# Substitutions in a nanobody against a Lysinibacillus DUF5071 protein

The target is a DUF5071 domain-containing protein from Lysinibacillus, possibly a single domain of it. Its site is mostly helical and mixes aromatic side chains with acidic ones.

Target sequence: MNLIQDMNWPVAPSVLELLLTFQEEVVPHVQDVLSSDDENWKWFILNFLVIELPVESRVQFREYLTSVVETPTPNEFAEELDEIARAILETI

Starting nanobody: QVQLVESGGGLVQAGGSLRLSCAASGFGFGVKRTHWYRQAPGKEREWVAAILSDEGETHYADSVKGRFTISRDNAKNTVYLQMNSLKPEDTAVYYCNVKLHITRGIRINYWGQGTQVTVSA

In silico complex, binder last:
């Protein structure tokens, strides 16, 4: 799922729209991304996909999001993931 | 326009200290933290430390924790990196960085030109 990171703005919304079509099936794939080493991709996925998911799906990321806010890794802090993680947690 | 200017680099013996400065101007809405990165020859750029602009919360890479201290002077719009107990592996060009968030999901990285730190054995 690196297309969004490498694309211009007009293409990134199209990829996001496709991913939102699979909301019920998307959670396992998002969890795979969030377990990866690509923190910039995680930032984008959280900002564009996870926050738009239904609350029933968003709550499935609570443990991960809490860890980012409370004990961010150096890379998570460097990519500023705690900001979006906190925002998502406030909607759950 | 955002401008970042690093200074304070130089040649120092192992065990010594240096203080780097990052003077910033032209900050727009949405900048909340300042980062230091470094890049040694032939290596990828490595994150070193960051400080939140409002609350002063700091974070460090494991390789520098306990030896480096990041701080800021809001009146001068300047962020500092105090580097103590320097080792040869700290030799690198040090860059300051801010990320300007335009909208959710779009951000721009601003980098200074860098300042060289050389630590001799």
């Amino acid at each position: 799922m690196n297309l969004i990171q490498d694309m211009n703005w007009p293409v990134a919304p199209s990829v996001l729209e496709l991913l939102l079509t699979f909301q019920e099936e998307v959670v396992p794939h998002v969890q795979d991304v969030l377990s990866s080493d690509d923190e910039n991709w995680k930032w984008f996925i959280l900002n564009f996909l996870v926050i738009e998911l239904p609350v029933e799906s968003r709550v499935q990321f609570r443990e991960y999001l809490t860890s980012v806010v409370e004990t961010p890794t150096p890379n998570e802090f460097a990519e500023e993931l705690d900001e979006i993680a906190r925002a998502i947690l406030e909607t759950i | 326009q955002v401008q970042l200017v690093e200074s304070g680099g130089g040649l120092v013996q192992a065990g010594g200290s240096l203080r780097l400065s990052c003077a910033a101007s032209g900050f727009g809405f949405g900048v909340k933290r300042t980062h230091w990165y470094r890049q040694a020859p032939g290596k990828e750029r490595e994150w070193v430390a960051a400080i939140l602009s409002d609350e002063g919360e700091t974070h460090y890479a494991d390789s520098v924790k306990g030896r480096f201290t990041i701080s800021r002077d809001n009146a001068k719009n300047t962020v500092y990196l105090q580097m103590n107990s320097l080792k040869p592996e700290d030799t690198a060009v040090y860059y300051c960085n801010v990320k300007l968030h335009i909208t959710r999901g779009i951000r721009i990285n601003y980098w200074g030109q860098g300042t060289q730190v050389t630590v001799s054995a």

All structures and binding outcomes here are predictions from modeled complexes, not measurements. Numbering is sequential along each chain, not an antibody scheme. Each design was made from and compared with the baseline, the best binder so far, and every substitution was in the nanobody.

## R33->L and H59->F

R33 in CDR1 formed salt bridges with target E80, D82 and E83 and hydrogen-bonded to the backbone of target F77, whose side chain met H59 in CDR2. Predicted binding was about unchanged, so the baseline stayed. Both replacements packed against F77, and the pose shifted. A new salt bridge from binder K32 to target D82 may have offset those lost.

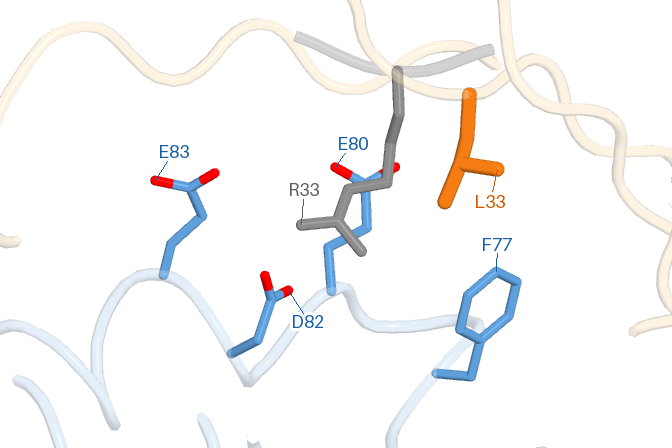
R33->L near target F77, E80, D82 and E83, with the old side chain gray, the new one orange and target residues blue. In every panel, a dashed line is a polar contact in that particular model; the text follows the consensus of the predictions, so the two can differ.

## R33->P, L52->S, H101->K and R107->E

Besides R33, this design changed L52 (CDR2), which lay against target F77, and two CDR3 residues: H101, hydrogen-bonded to target E80, and R107, salt-bridged to target E79. It was a far poorer predicted binder, with no reliable pose. Removing both arginines and adding a glutamate probably suited the acidic surface badly.

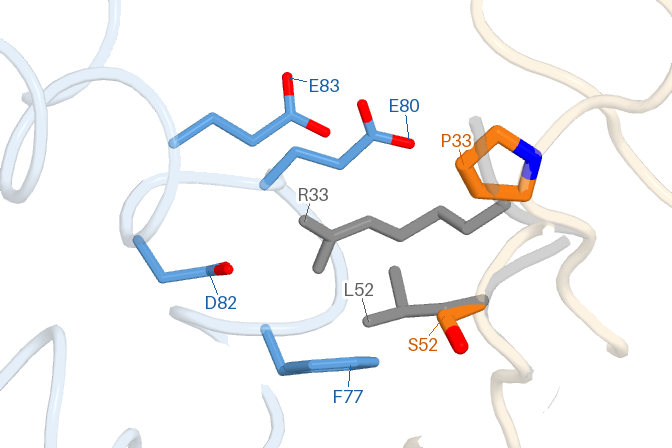
R33->P and L52->S, overlaid on the earlier pose, near target F77, E80, D82 and E83.

## R33->G, A50->G, H101->N and R107->G

A50 in CDR2 touched target F77, while the other three residues bonded to the target's acids. These substitutions were expected to hurt greatly. No convincing complex emerged, plausibly because glycine supplies neither charge nor side-chain packing.

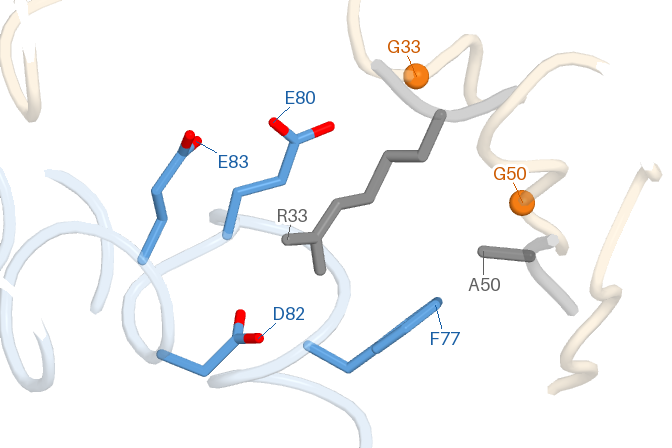
R33->G and A50->G near target F77, E80, D82 and E83.

## T58->S and T103->G

Neither T58 in CDR2 nor T103 in CDR3 touched the target consistently. The pair was predicted to strengthen binding and became the baseline. The new residues made no steady contact either, although binder H35 gained packing against target E80. The contacts do little to explain this gain.

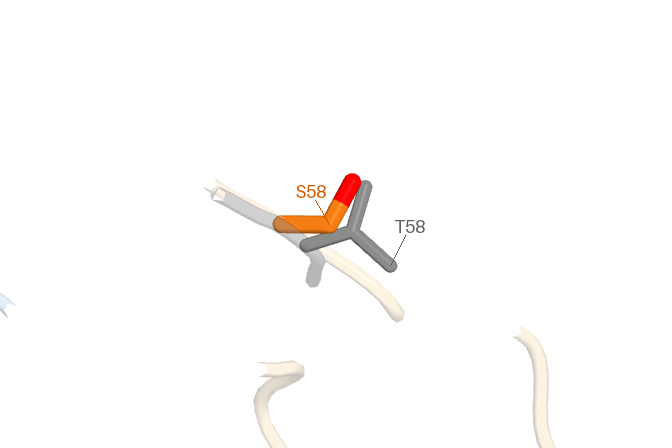
T58->S, with no target residue close enough to draw.

## R33->K and S53->L

R33 now bridged to target D82 and E83, and S53 in CDR2 had no stable partner. Expected affinity held level, and the baseline was kept. K33 preserved the D82 bridge and the bond to the F77 backbone, suggesting that lysine could do much of arginine's job. L53 found no lasting contact.

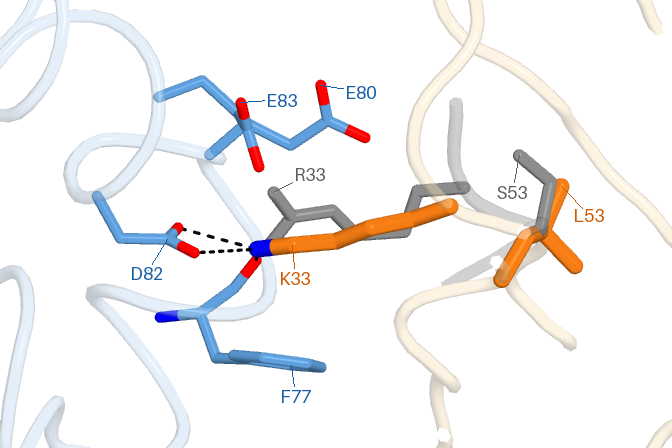
R33->K and S53->L near target F77, E80, D82 and E83.

## H59->G

H59 rested against target P72 and F77. Removing its side chain made little difference to predicted binding and was not carried forward. Glycine only grazed F77, so this packing appeared dispensable.

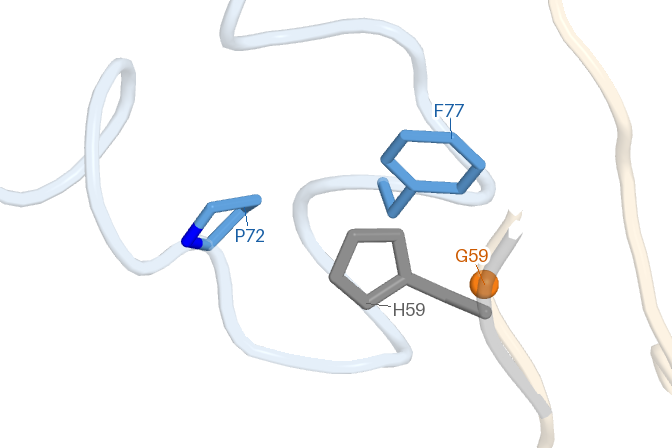
H59->G near target P72 and F77.

## R33->L, I51->M, L52->F and R107->Y

R33 and L52 contacted target F77, which I51 in CDR2 only brushed. R107 lay against target W43, hydrogen-bonded to N40 and held E79 by both side chain and backbone. The design was expected to reduce affinity sharply and gave no dependable pose. R33->L had been tolerated earlier, pointing suspicion toward the other substitutions or their combination.

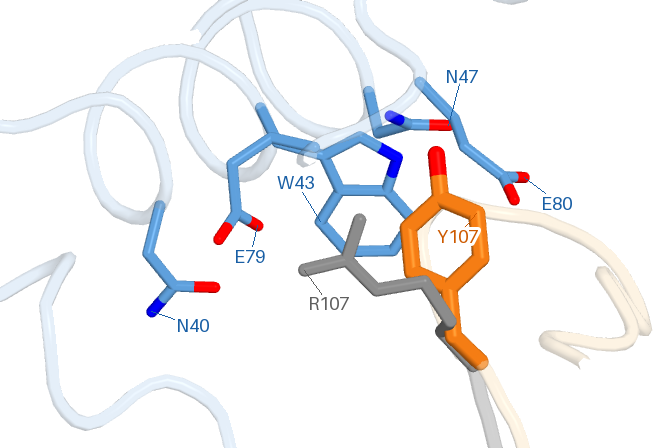
R107->Y, overlaid on the earlier pose, near target N40, W43, N47, E79 and E80.

## L52->Y

L52 was one of several binder residues around target F77. Tyrosine here was predicted to weaken binding and was dropped. It still met F77, but CDR3 contacts rearranged, with binder H101 leaving target W43. The larger ring may have nudged the nanobody into a less favorable fit.

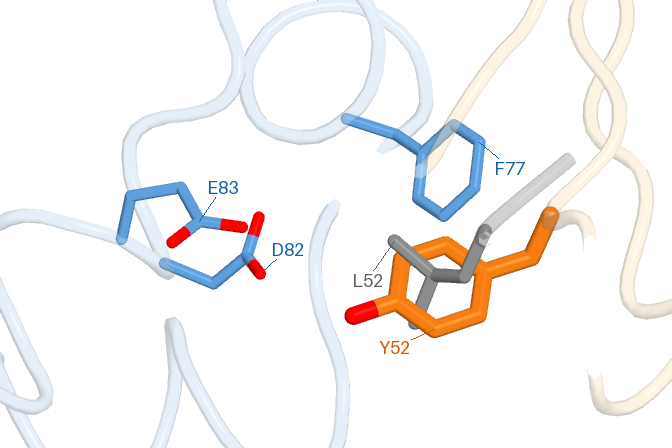
L52->Y near target F77, D82 and E83.

## R33->K and L52->T

Both original residues packed against target F77, with R33 also pairing with the nearby acids. This was neither a better nor a poorer predicted binder, leaving the baseline in place. K33 kept the bridge to target D82 and the smaller T52 still reached F77, apparently preserving what mattered. Binder E57, however, came near the like-charged D82.

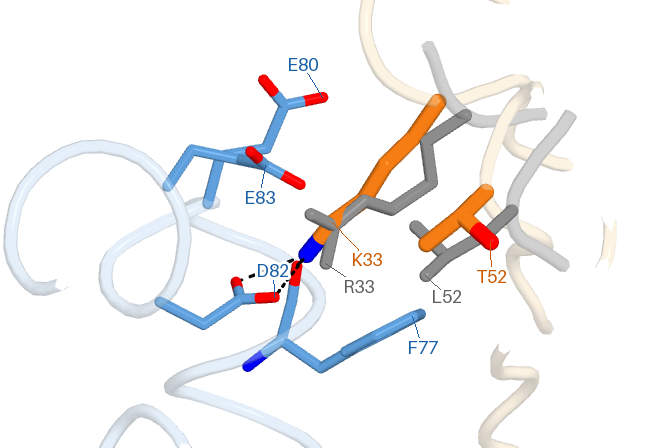
R33->K and L52->T near target F77, E80, D82 and E83.

## H101->P

H101 touched target W43 and hydrogen-bonded to target E80. Proline was expected to enhance affinity, and it entered the baseline. It made no steady contact itself, but binder R104 gained packing on target F48, and binder K32 replaced R33 as the salt-bridge partner of target E83. Proline restricts the backbone and may have held CDR3 in a more suitable shape.

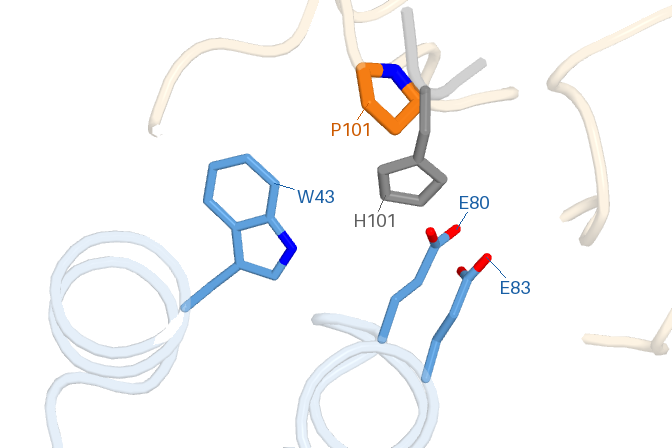
H101->P near target W43, E80 and E83.

## K32->Y, S58->D, G105->A and R107->G

K32 in CDR1 paired with target E83, and R107 with target E79. G105 in CDR3 skimmed target W43, F44, N47 and F48, while S58 had no steady contact. Together the changes were predicted to weaken binding severely, leaving no credible pose. Losing two positive charges and adding a negative one was a likely cause.

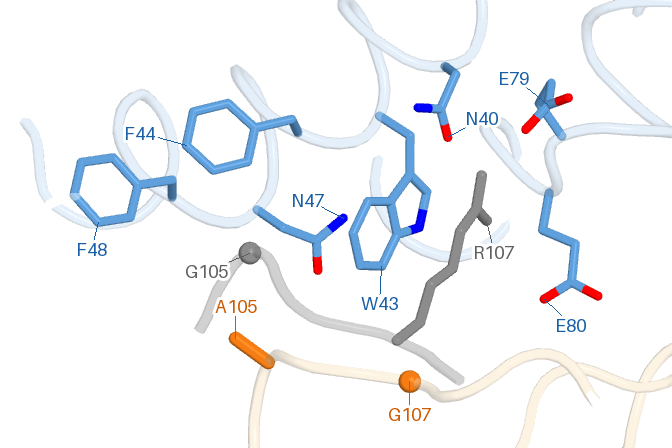
R107->G and G105->A, overlaid on the earlier pose, near target N40, W43, F44, N47, F48, E79 and E80.

## H59->I and R107->W

H59 touched target P72 and F77, and R107 engaged target N40, W43 and E79. The result was a much poorer predicted binder that could not be placed reliably. Since position 59 had tolerated even glycine, the likelier cause was tryptophan's inability to replace arginine's charged contacts.

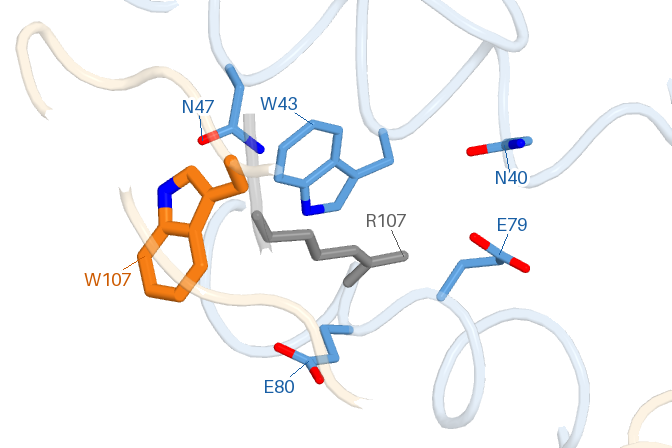
R107->W near target N40, W43, N47, E79 and E80.

## L52->T

Here the L52 contact with target F77 was changed on its own. Predicted affinity stayed about the same, as did the baseline. Threonine was evidently large enough to reach F77, though binder K32 lost its bridge to target E83.

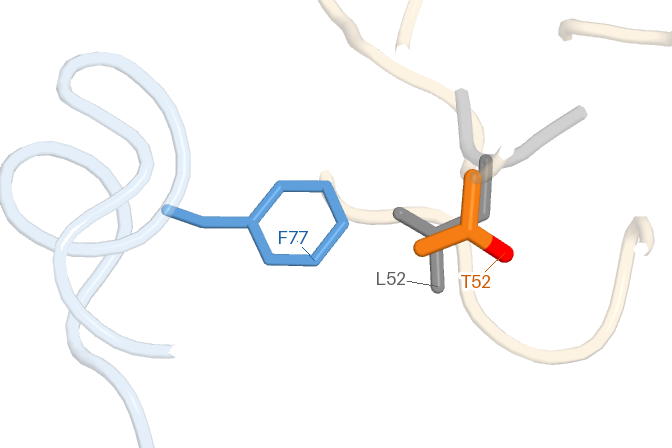
L52->T beside target F77.

## H35->L

H35 in CDR1 packed against target A78 and E80 and hydrogen-bonded to E80. This single substitution was expected to hurt badly, and no trustworthy pose remained. Leucine cannot donate a side-chain hydrogen bond, so it probably left the E80 carboxylate facing a nonpolar surface.

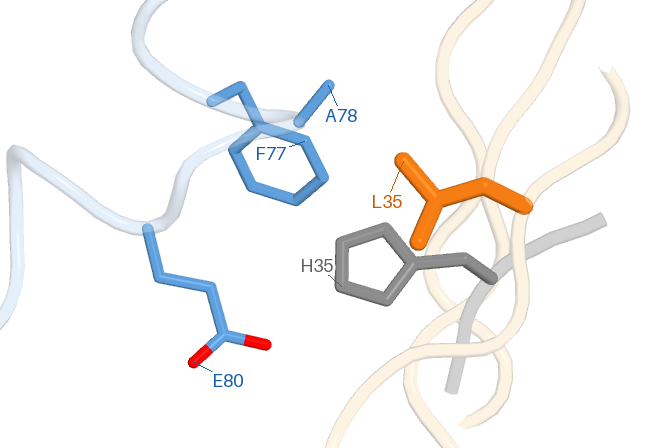
H35->L near target F77, A78 and E80.

## F29->S, R33->K, L52->T and N109->D

F29 in CDR1 and N109 in CDR3 had no steady contacts, R33 bridged to target D82, and L52 met target F77. The combination was a better predicted binder and became the baseline. K33 and T52 kept those contacts. Binder P101 now touched target W43, binder R104 hydrogen-bonded to the target F48 backbone, and binder K32 traded its E83 bridge for packing. S29 and D109 made no steady contact but may have acted indirectly, since the other two substitutions had been neutral earlier. No design isolated their effects.

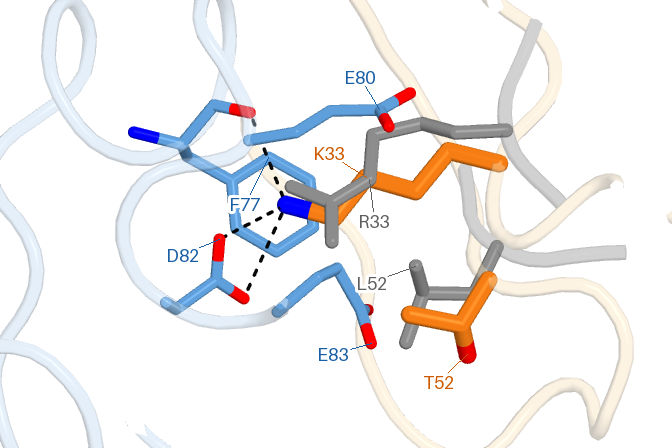
R33->K and L52->T near target F77, E80, D82 and E83.

## T52->P, K99->F, R104->H and R107->K

T52 touched target F77. In CDR3, K99 lay against target E80, R104 against F48 and E52, and R107 against W43 and E79. These substitutions were expected to reduce affinity greatly, and the pose became uncertain. Lost positive charge may have contributed, and lysine may not reproduce arginine's hydrogen bonds, but the causes could not be separated.

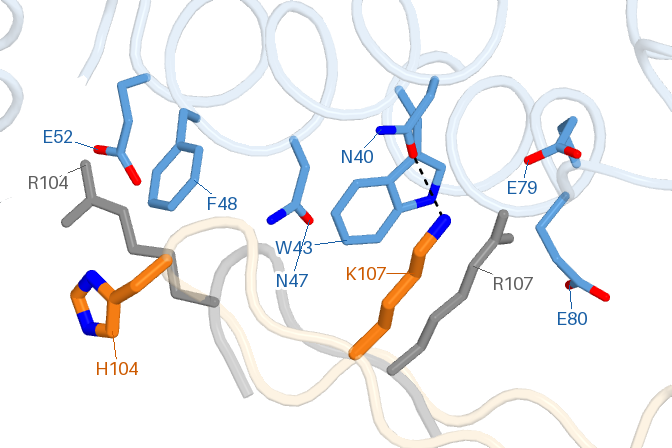
R107->K and R104->H near target N40, W43, N47, F48, E52, E79 and E80.

## R104->N and G105->T

R104 hydrogen-bonded to the target F48 backbone and packed against F48 and E52, while the G105 backbone bonded to target N47. The pair was predicted to weaken binding and was set aside. N104 kept only the F48 packing, and T105 instead met target V11 and P13. Binder R107 also lost its bond to target N40, suggesting that CDR3 had moved out of place.

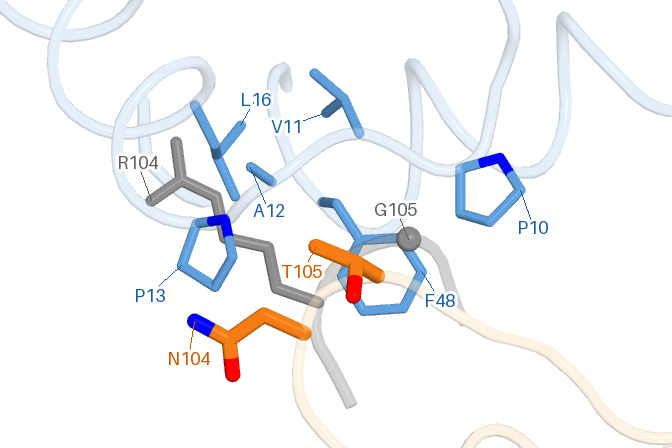
G105->T and R104->N, with the old binder overlaid on the new pose, near target P10, V11, A12, P13, L16 and F48.

## What the predictions favor

The best design carried F29->S, R33->K, L52->T, T58->S, H101->P, T103->G and N109->D. It was a far better predicted binder than the start, with a moderately confident interface.

Final nanobody: QVQLVESGGGLVQAGGSLRLSCAASGFGSGVKKTHWYRQAPGKEREWVAAITSDEGESHYADSVKGRFTISRDNAKNTVYLQMNSLKPEDTAVYYCNVKLPIGRGIRIDYWGQGTQVTVSA

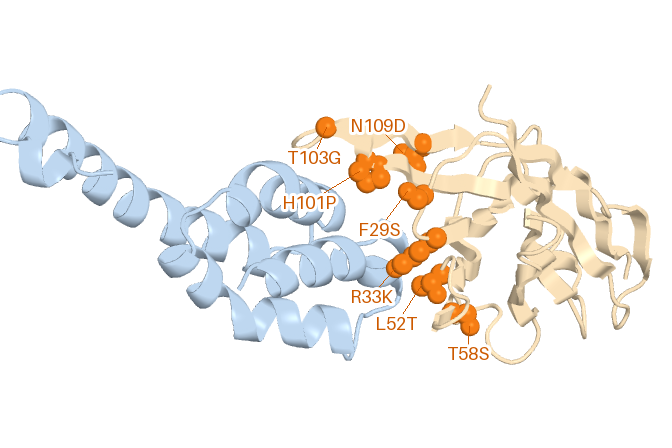
The final complex, with the target pale blue, the binder pale orange and side chains differing from the start shown as orange spheres.

Against the target's acidic stretch, the predictions favored polar and positive partners: H35 for target E80, lysine or arginine at 33 for D82, and R107 for E79, N40 and W43. H35 had the most direct support. Every design lacking R107 fared far worse, though each also carried other substitutions, whereas the charge at 33 could be lost in one design without cost.

Around target F77, binder W47, A50, T52 and H59 provided packing, with leucine or threonine suiting position 52 and position 59 proving permissive. In CDR3, the models favored proline at 101 and keeping R104 and G105 against target F48 and N47. They argued against tyrosine at 52, leucine at 35 and stripping positive charge from CDR3.